Nanobody edits against the B5 domain of a phenylalanine–tRNA ligase

A glutamate sits on a strand of the target, offering its negative charge beside a nonpolar patch of proline, alanine, valine and methionine. The target is the B5 domain of the phenylalanine–tRNA ligase beta subunit from Synechococcus sp., and the binder is a 124-residue nanobody. All structures and binding effects here are computed, not measured.

Target sequence: RTPVPLQLRRDALHQLLGPIDTDSGPVDLADHTIEQCLTALGCELESTDEGWAVMTPPSRRQDLHREVDLIEEVARLVGFDKFGS

Starting binder: EVQLLESGGGEVQPGGSLRLSCAASGFTFSDYGMSWYRQAPGKQREWVSTIFRNGKTMYAESVKGRFTISRDNAKNTLYLQMSSLRAEDTAVYYCARQRGSLNDDNLPSSEKVWGQGTLVTVKP

Here is the predicted structure of the unmutated complex.
């Protein structure tokens, strides 16, 4: 696939994933955790007003080509069992 | 030392055009994505546009179709061509170098670098 930069919206991520469970109660996933996940995936990353401008690595272009693909990978790296419900 | 130096700002009439430049030094320019931000008086700095290492671009919705980001790696220079300028585009424009790549364990500094800004004023 030809590489295309993606927008990852903070609100879209939180709407899809919901909060994580902590000892102090549920909290939204922190920006720095999201950034660490995207960096670990090999992405180039720029902060925008609503979230991040993201360029995926060549090896992931087949499976990471939509905003939702990025959100699901963040959830996978954090651990699906950390999210409520 | 890493430096980013913006130029090309000035006063322009509505509907006019300006080309901003950002001269980069002290790092390997082609290894980094580059961005423009702007800050209007009394407002937070906002993202305008990014050009990635491979030359692909993204734009804030408010400037899409009117602004064009480009880079010349041979000249270590980032550009922003602004056209169809409006009063709401009045701001100080900042050049920024993205944080280092995913493999930046082997690079000196990975922190984002900012220029000092250049003022664009669109007169009513």
């Amino acid at each position: 696939r030809t590489p295309v930069p993606l927008q990852l919206r903070r609100d879209a991520l939180h709407q899809l994933l919901g909060p994580i469970d902590t000892d102090s109660g549920p909290v939204d996933l922190a920006d720095h955790t999201i950034e660490q996940c995207l960096t670990a995936l090999g992405c180039e990353l720029e902060s925008t007003d609503e979230g991040w401008a993201v360029m995926t690595p060549p090896s992931r272009r087949q499976d990471l080509h939509r905003e939702v693909d990025l959100i699901e990978e963040v959830a996978r790296l954090v651990g699906f069992d950390k999210f409520g419900s | 030392e890493v430096q980013l130096l913006e130029s090309g700002g000035g006063e322009v009439q509505p509907g006019g055009s300006l080309r901003l430049s950002c001269a980069a030094s002290g790092f390997t320019f082609s290894d980094y994505g580059m961005s423009w931000y702007r800050q209007a008086p009394g407002k937070q700095r906002e993202w305008v546009s990014t050009i990635f290492r491979n030359g692909k671009t993204m734009y804030a919705e408010s400037v899409k179709g009117r602004f064009t980001i480009s880079r010349d790696n041979a000249k270590n220079t980032l550009y922003l061509q602004m056209s169809s300028l409006r009063a709401e585009d009045t701001a100080v424009y900042y050049c920024a170098r993205q944080r280092g790549s995913l493999n930046d364990d082997n690079l000196p500094s990975s922190e984002k670098v900012w220029g000092q800004g250049t003022l664009v004023t669109v007169k009513p």

That glutamate is target E46. It accepts hydrogen bonds from binder S35 and Y37, rests against binder T50 and forms a salt bridge with binder K112. The binder's CDR2 loop covers the nonpolar patch with F52, K56 and M58, while its R53 pairs with target E44. Each design is made from, and compared with, the best so far, called the reference.

The first design carries F52L+K56G+D104G, and predicted binding is reduced. In the reference, binder F52 lies against target P5, E44, A53, V54 and M55, and binder K56 against target P5 and M55. D104, in CDR3, has no stable partner. The variant has no reliable placement on the target, so its contacts cannot show which edit is responsible.

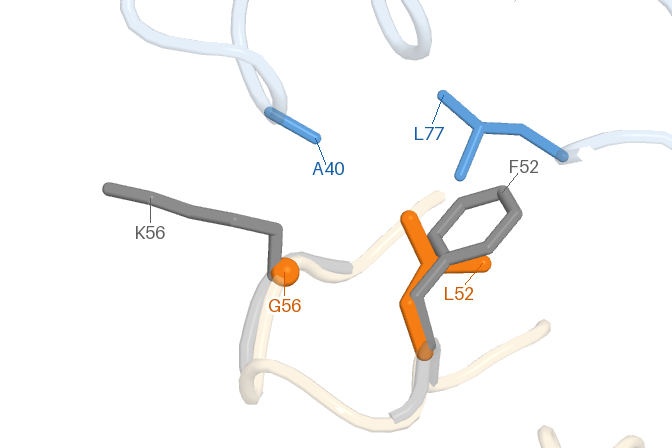
F52L+K56G near target A40 and L77, with the old binder overlaid on the new pose, old side chains in gray, new ones in orange and target residues in blue. Each close-up shows one of several predicted models, with close polar atoms joined by dashes; a bond that most other predictions lack is treated as absent in the text.

F52L+Q98G also reduces predicted binding. Binder Q98, in CDR3, only grazes target E44, L45 and E46 beforehand, and the new binding position is uncertain. Both designs so far trade an aromatic ring for a smaller leucine, which casts suspicion on F52L without isolating it.

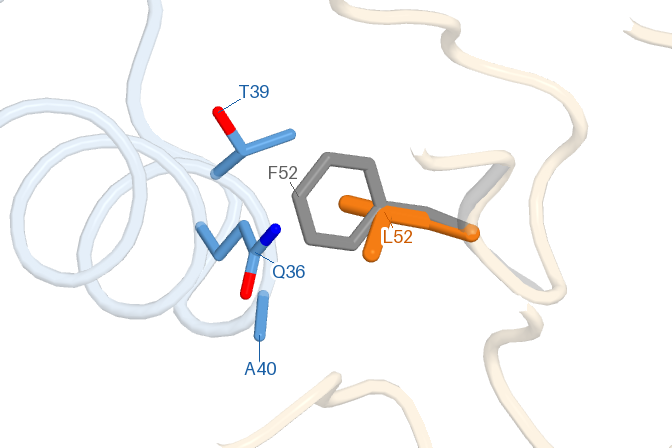
F52L near target Q36, T39 and A40, with the old binder overlaid on the new pose.

With K56G+Q98S+N106Y, predicted binding is greatly improved. Binder G56 gives up the lysine's packing and just brushes target T2, P3, P5 and M55. Meanwhile, binder N54 settles against target P3 and M55, and binder F52 reaches target L45, perhaps because glycine lets the loop sit closer. In CDR3, the short S98 makes a hydrogen bond to target E46 that glutamine did not, and Y106 lightly meets target E35 where asparagine had no lasting contact. The credit belongs to the set, which becomes the reference.

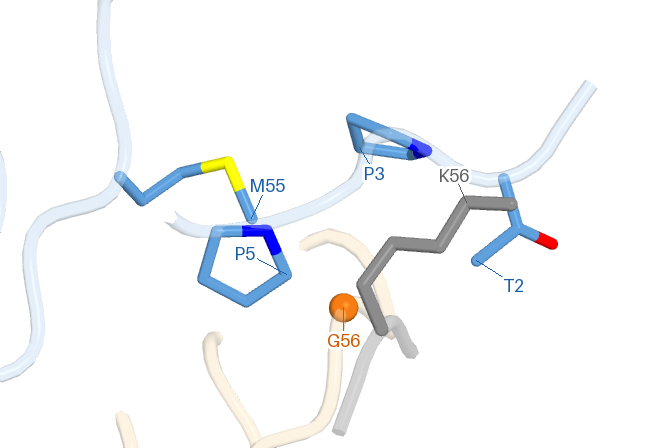
K56G with target T2, P3, P5 and M55.

M58P+S98R sharply reduces predicted binding. Binder M58 had lain across target P5, L6, Q7 and A53, with binder S98 bonded to target E46. Now the nanobody docks differently, with P58 against target F80 and R98 hydrogen bonded to the backbone of target L17. Proline may distort the end of CDR2, or arginine may be too long for the serine's space.

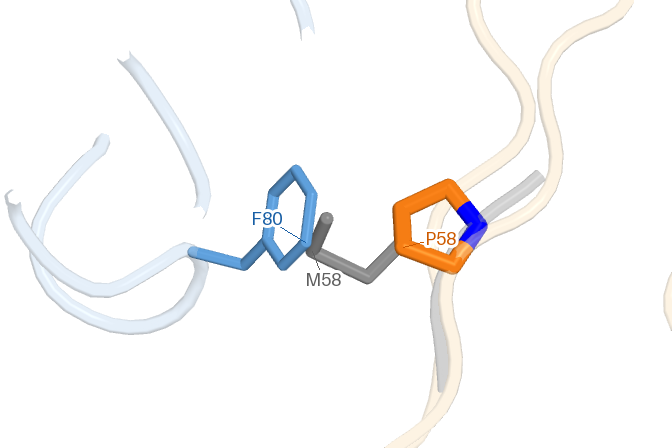
M58P with target F80, the old binder superimposed on the new pose.

F52S alone leaves predicted binding greatly reduced. The reference's phenylalanine spans target P5, E44, L45, A53, V54 and M55, whereas the serine variant finds no dependable fit. A small polar side chain presumably cannot replace the nonpolar surface that the ring buries.

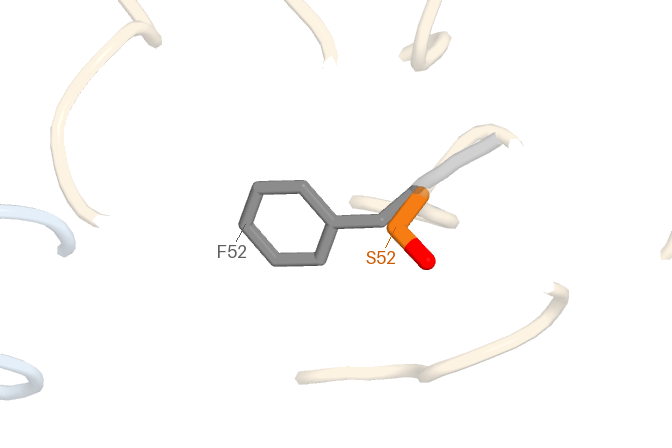
F52S, with the old binder overlaid on the new pose and no target residue near enough to draw.

Next comes F52Y, and predicted binding is again greatly reduced. Tyrosine keeps the ring and adds only a hydroxyl, yet no convincing complex emerges. The patch probably lacks either room or a hydrogen bond partner for that group.

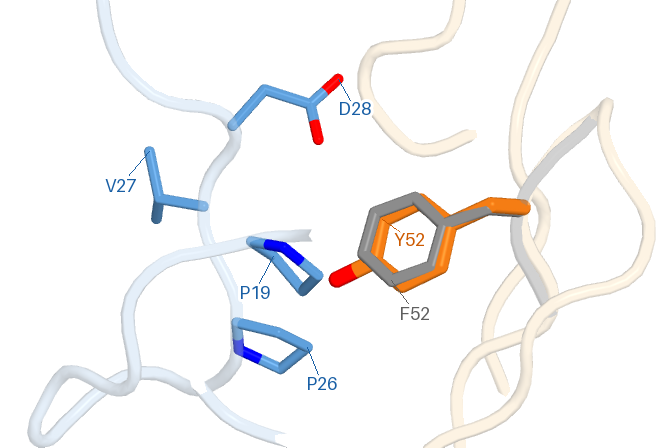
F52Y near target P19, P26, V27 and D28, with the old binder overlaid on the new pose.

G56N+M58Y+N103S brings a large reduction in predicted binding. The edits add a side chain where CDR2 approaches target P3 and M55, put a rigid ring in place of the flexible methionine along target P5 to Q7, and alter a CDR3 residue that skims target T39. Crowding in CDR2 is plausible, but the docking is too uncertain to confirm it.

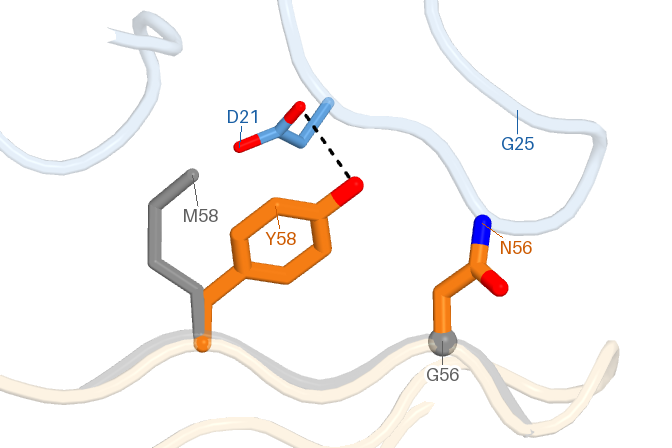
G56N+M58Y near target D21 and G25, with the old binder overlaid on the new pose.

D104G improves predicted binding. The binder's aspartate had no consistent contact, while the glycine's backbone hydrogen bonds to T39 on a target helix. Binder Y106 also gains packing against target L45, although binder S98 loses its bond to target E46. Glycine may let CDR3 bend toward the helix, and shedding a negative charge may help beside this acidic surface. The edit joins the reference. It was also in the first design, a reminder that a group of edits can hide a useful member.

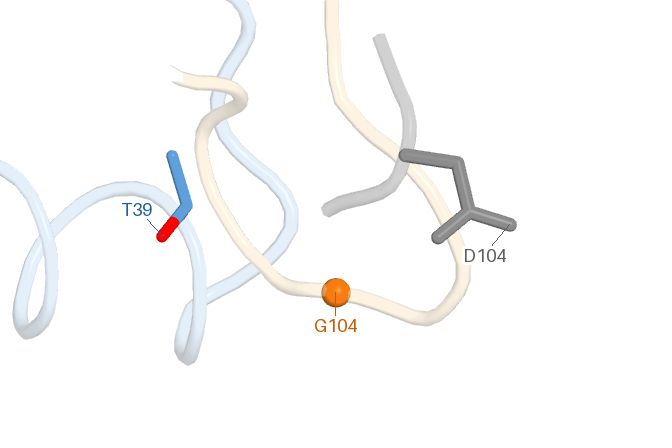
D104G with target T39, the old binder superimposed on the new pose.

Under F52R+G56V, predicted binding is strongly reduced. No trustworthy arrangement replaces the old CDR2 contacts around target P5 and M55. Arginine would bring charge into a largely nonpolar patch, and branched valine could crowd the space left by glycine.

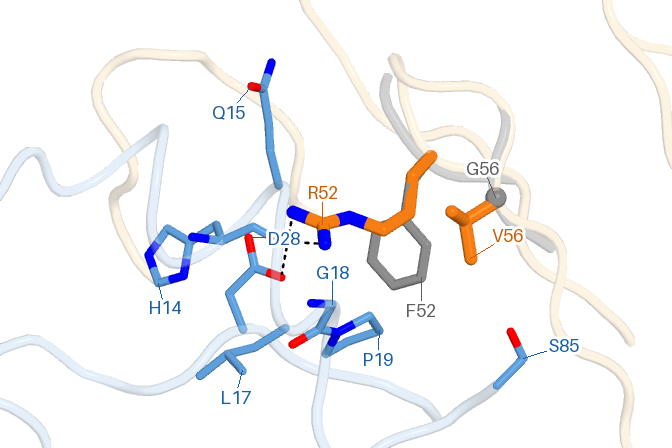
F52R+G56V near target H14, Q15, L17 and P19, among others, with the old binder overlaid on the new pose.

F52L+T57A reduces predicted binding by a wide margin. Binder T57, in CDR2, has only a glancing contact with target P5 in the reference, and the variant's placement is unreliable. Losing the much broader contact of the F52 ring seems the likelier cause.

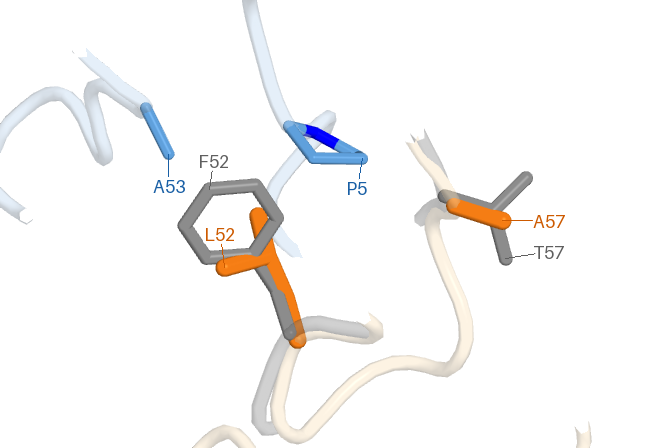
F52L+T57A near target P5 and A53, with the old binder overlaid on the new pose.

For R53L+R99N, predicted binding is reduced. Binder L53 keeps the backbone hydrogen bond and packing with target E44 but cannot form the salt bridge. In CDR3, R99N exchanges a salt bridge with target E35 for hydrogen bonds to target E46 and S47. Binder S98, Y106 and S109 gain hydrogen bonds to target E46, E35 and S47, respectively, while binder F52, N54 and G104 lose their respective holds on target L45, M55 and T39. The new bonds apparently do not make up for the lost charge pairing and packing.

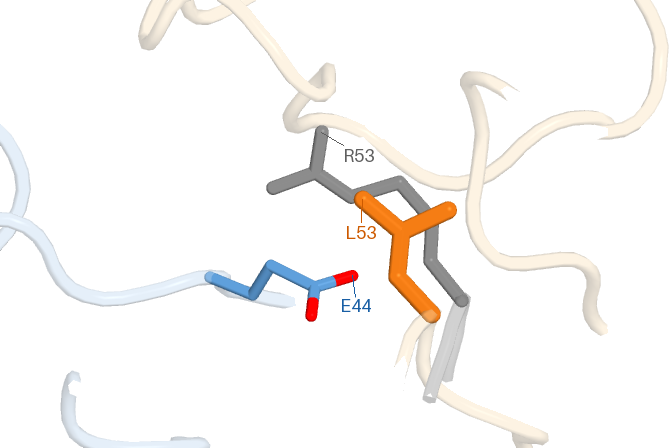
R53L with target E44.

The design F52L+M58A+K112R shows heavily reduced predicted binding. It shrinks both binder side chains that cover target P5 and A53, and reshapes the positive partner of target E46. Thinner nonpolar packing is a reasonable explanation, but without a well-defined complex, K112R cannot be judged separately.

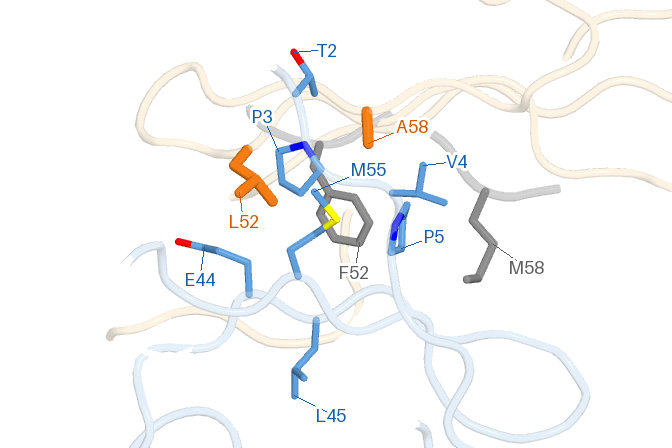
F52L+M58A with target T2, P3, V4, P5, E44, L45 and M55.

After F52W+R53Y, predicted binding is greatly reduced. Tryptophan may be too large for the phenylalanine's place on the patch, and tyrosine cannot supply arginine's charge to target E44. Either could matter, as the new contacts remain uncertain.

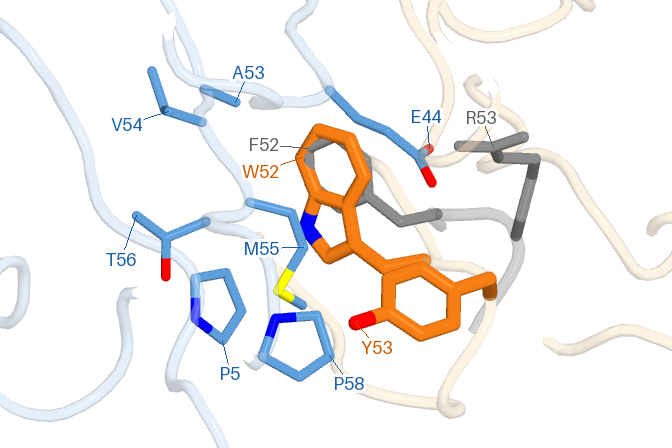
F52W+R53Y with target P5, E44, A53, V54, M55, T56 and P58.

G56L+T57Y+S98Y cuts predicted binding steeply. Small binder residues that lightly meet the target, around P5 for CDR2 and at E46 for CDR3, all become bulky, and the nanobody has no clear resting place. A light contact need not mean there is room to fill.

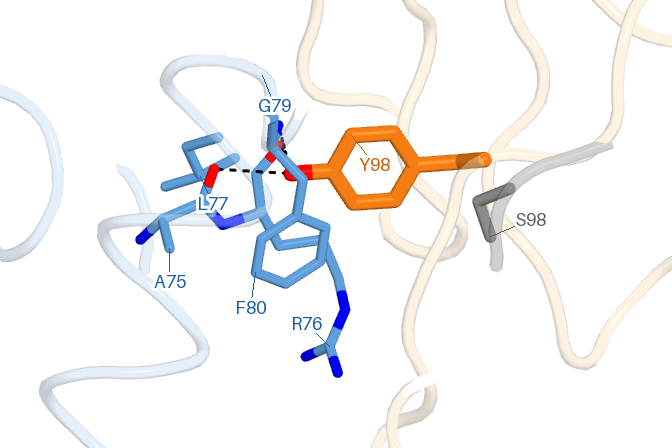
S98Y near target A75, R76, L77, G79 and F80, with the old binder overlaid on the new pose.

With T57A+D105G, predicted binding is slightly improved. Binder A57 grazes target P5 as threonine did, and G105, in CDR3, drops the aspartate's faint contacts with target Q36 and T39. The backbone hydrogen bonds from binder R53 to target E44 and binder G104 to target T39 disappear. The contacts do not explain the gain, though removing another negative charge may help. Both edits are kept.

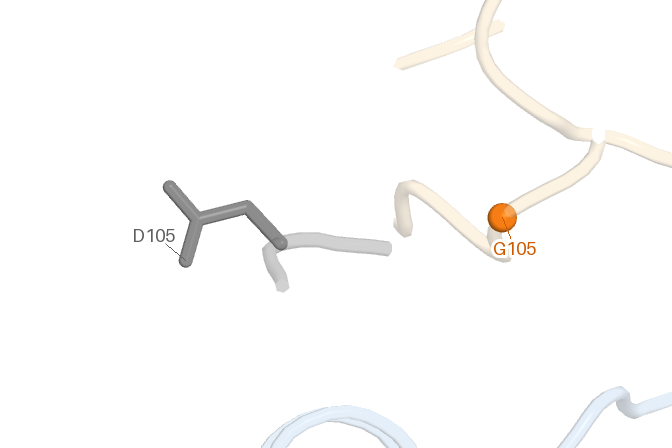
D105G, with the old binder overlaid on the new pose and no target residue near enough to draw.

This last design is the best of the series. It carries K56G+T57A+Q98S+D104G+D105G+N106Y, its interface is modelled with confidence, and its predicted binding is greatly improved over the start.

Final binder: EVQLLESGGGEVQPGGSLRLSCAASGFTFSDYGMSWYRQAPGKQREWVSTIFRNGGAMYAESVKGRFTISRDNAKNTLYLQMSSLRAEDTAVYYCARSRGSLNGGYLPSSEKVWGQGTLVTVKP

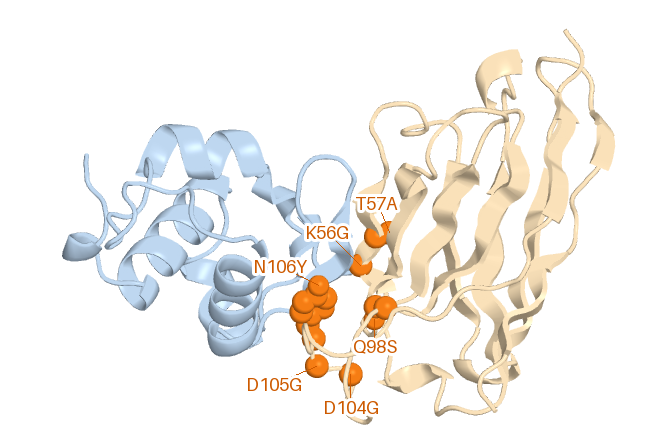
The final complex, with the target in pale blue, the binder in pale orange and side chains that differ from the start as orange spheres.

The predictions favor a binder that fits the nonpolar patch closely and meets the nearby glutamates with positive charge. On the binder, that means phenylalanine at 52, flanked by N54 and M58, with R53 facing target E44 and K112 and Y37 engaging target E46. Binder W47 rests on target T48, and binder Y106 on target E35 and L45. Of these positions, only 52 is tested alone, so the case for the others rests on contacts and combined edits.

Around that core, the predictions favor small residues at binder positions 56, 57 and 98, and glycine over aspartate at 104 and, less certainly, 105. They disfavor every tested design that replaces F52, even with tyrosine, along with combinations that replace M58, add bulk at 56 or 98, or remove the arginines facing the target's glutamates.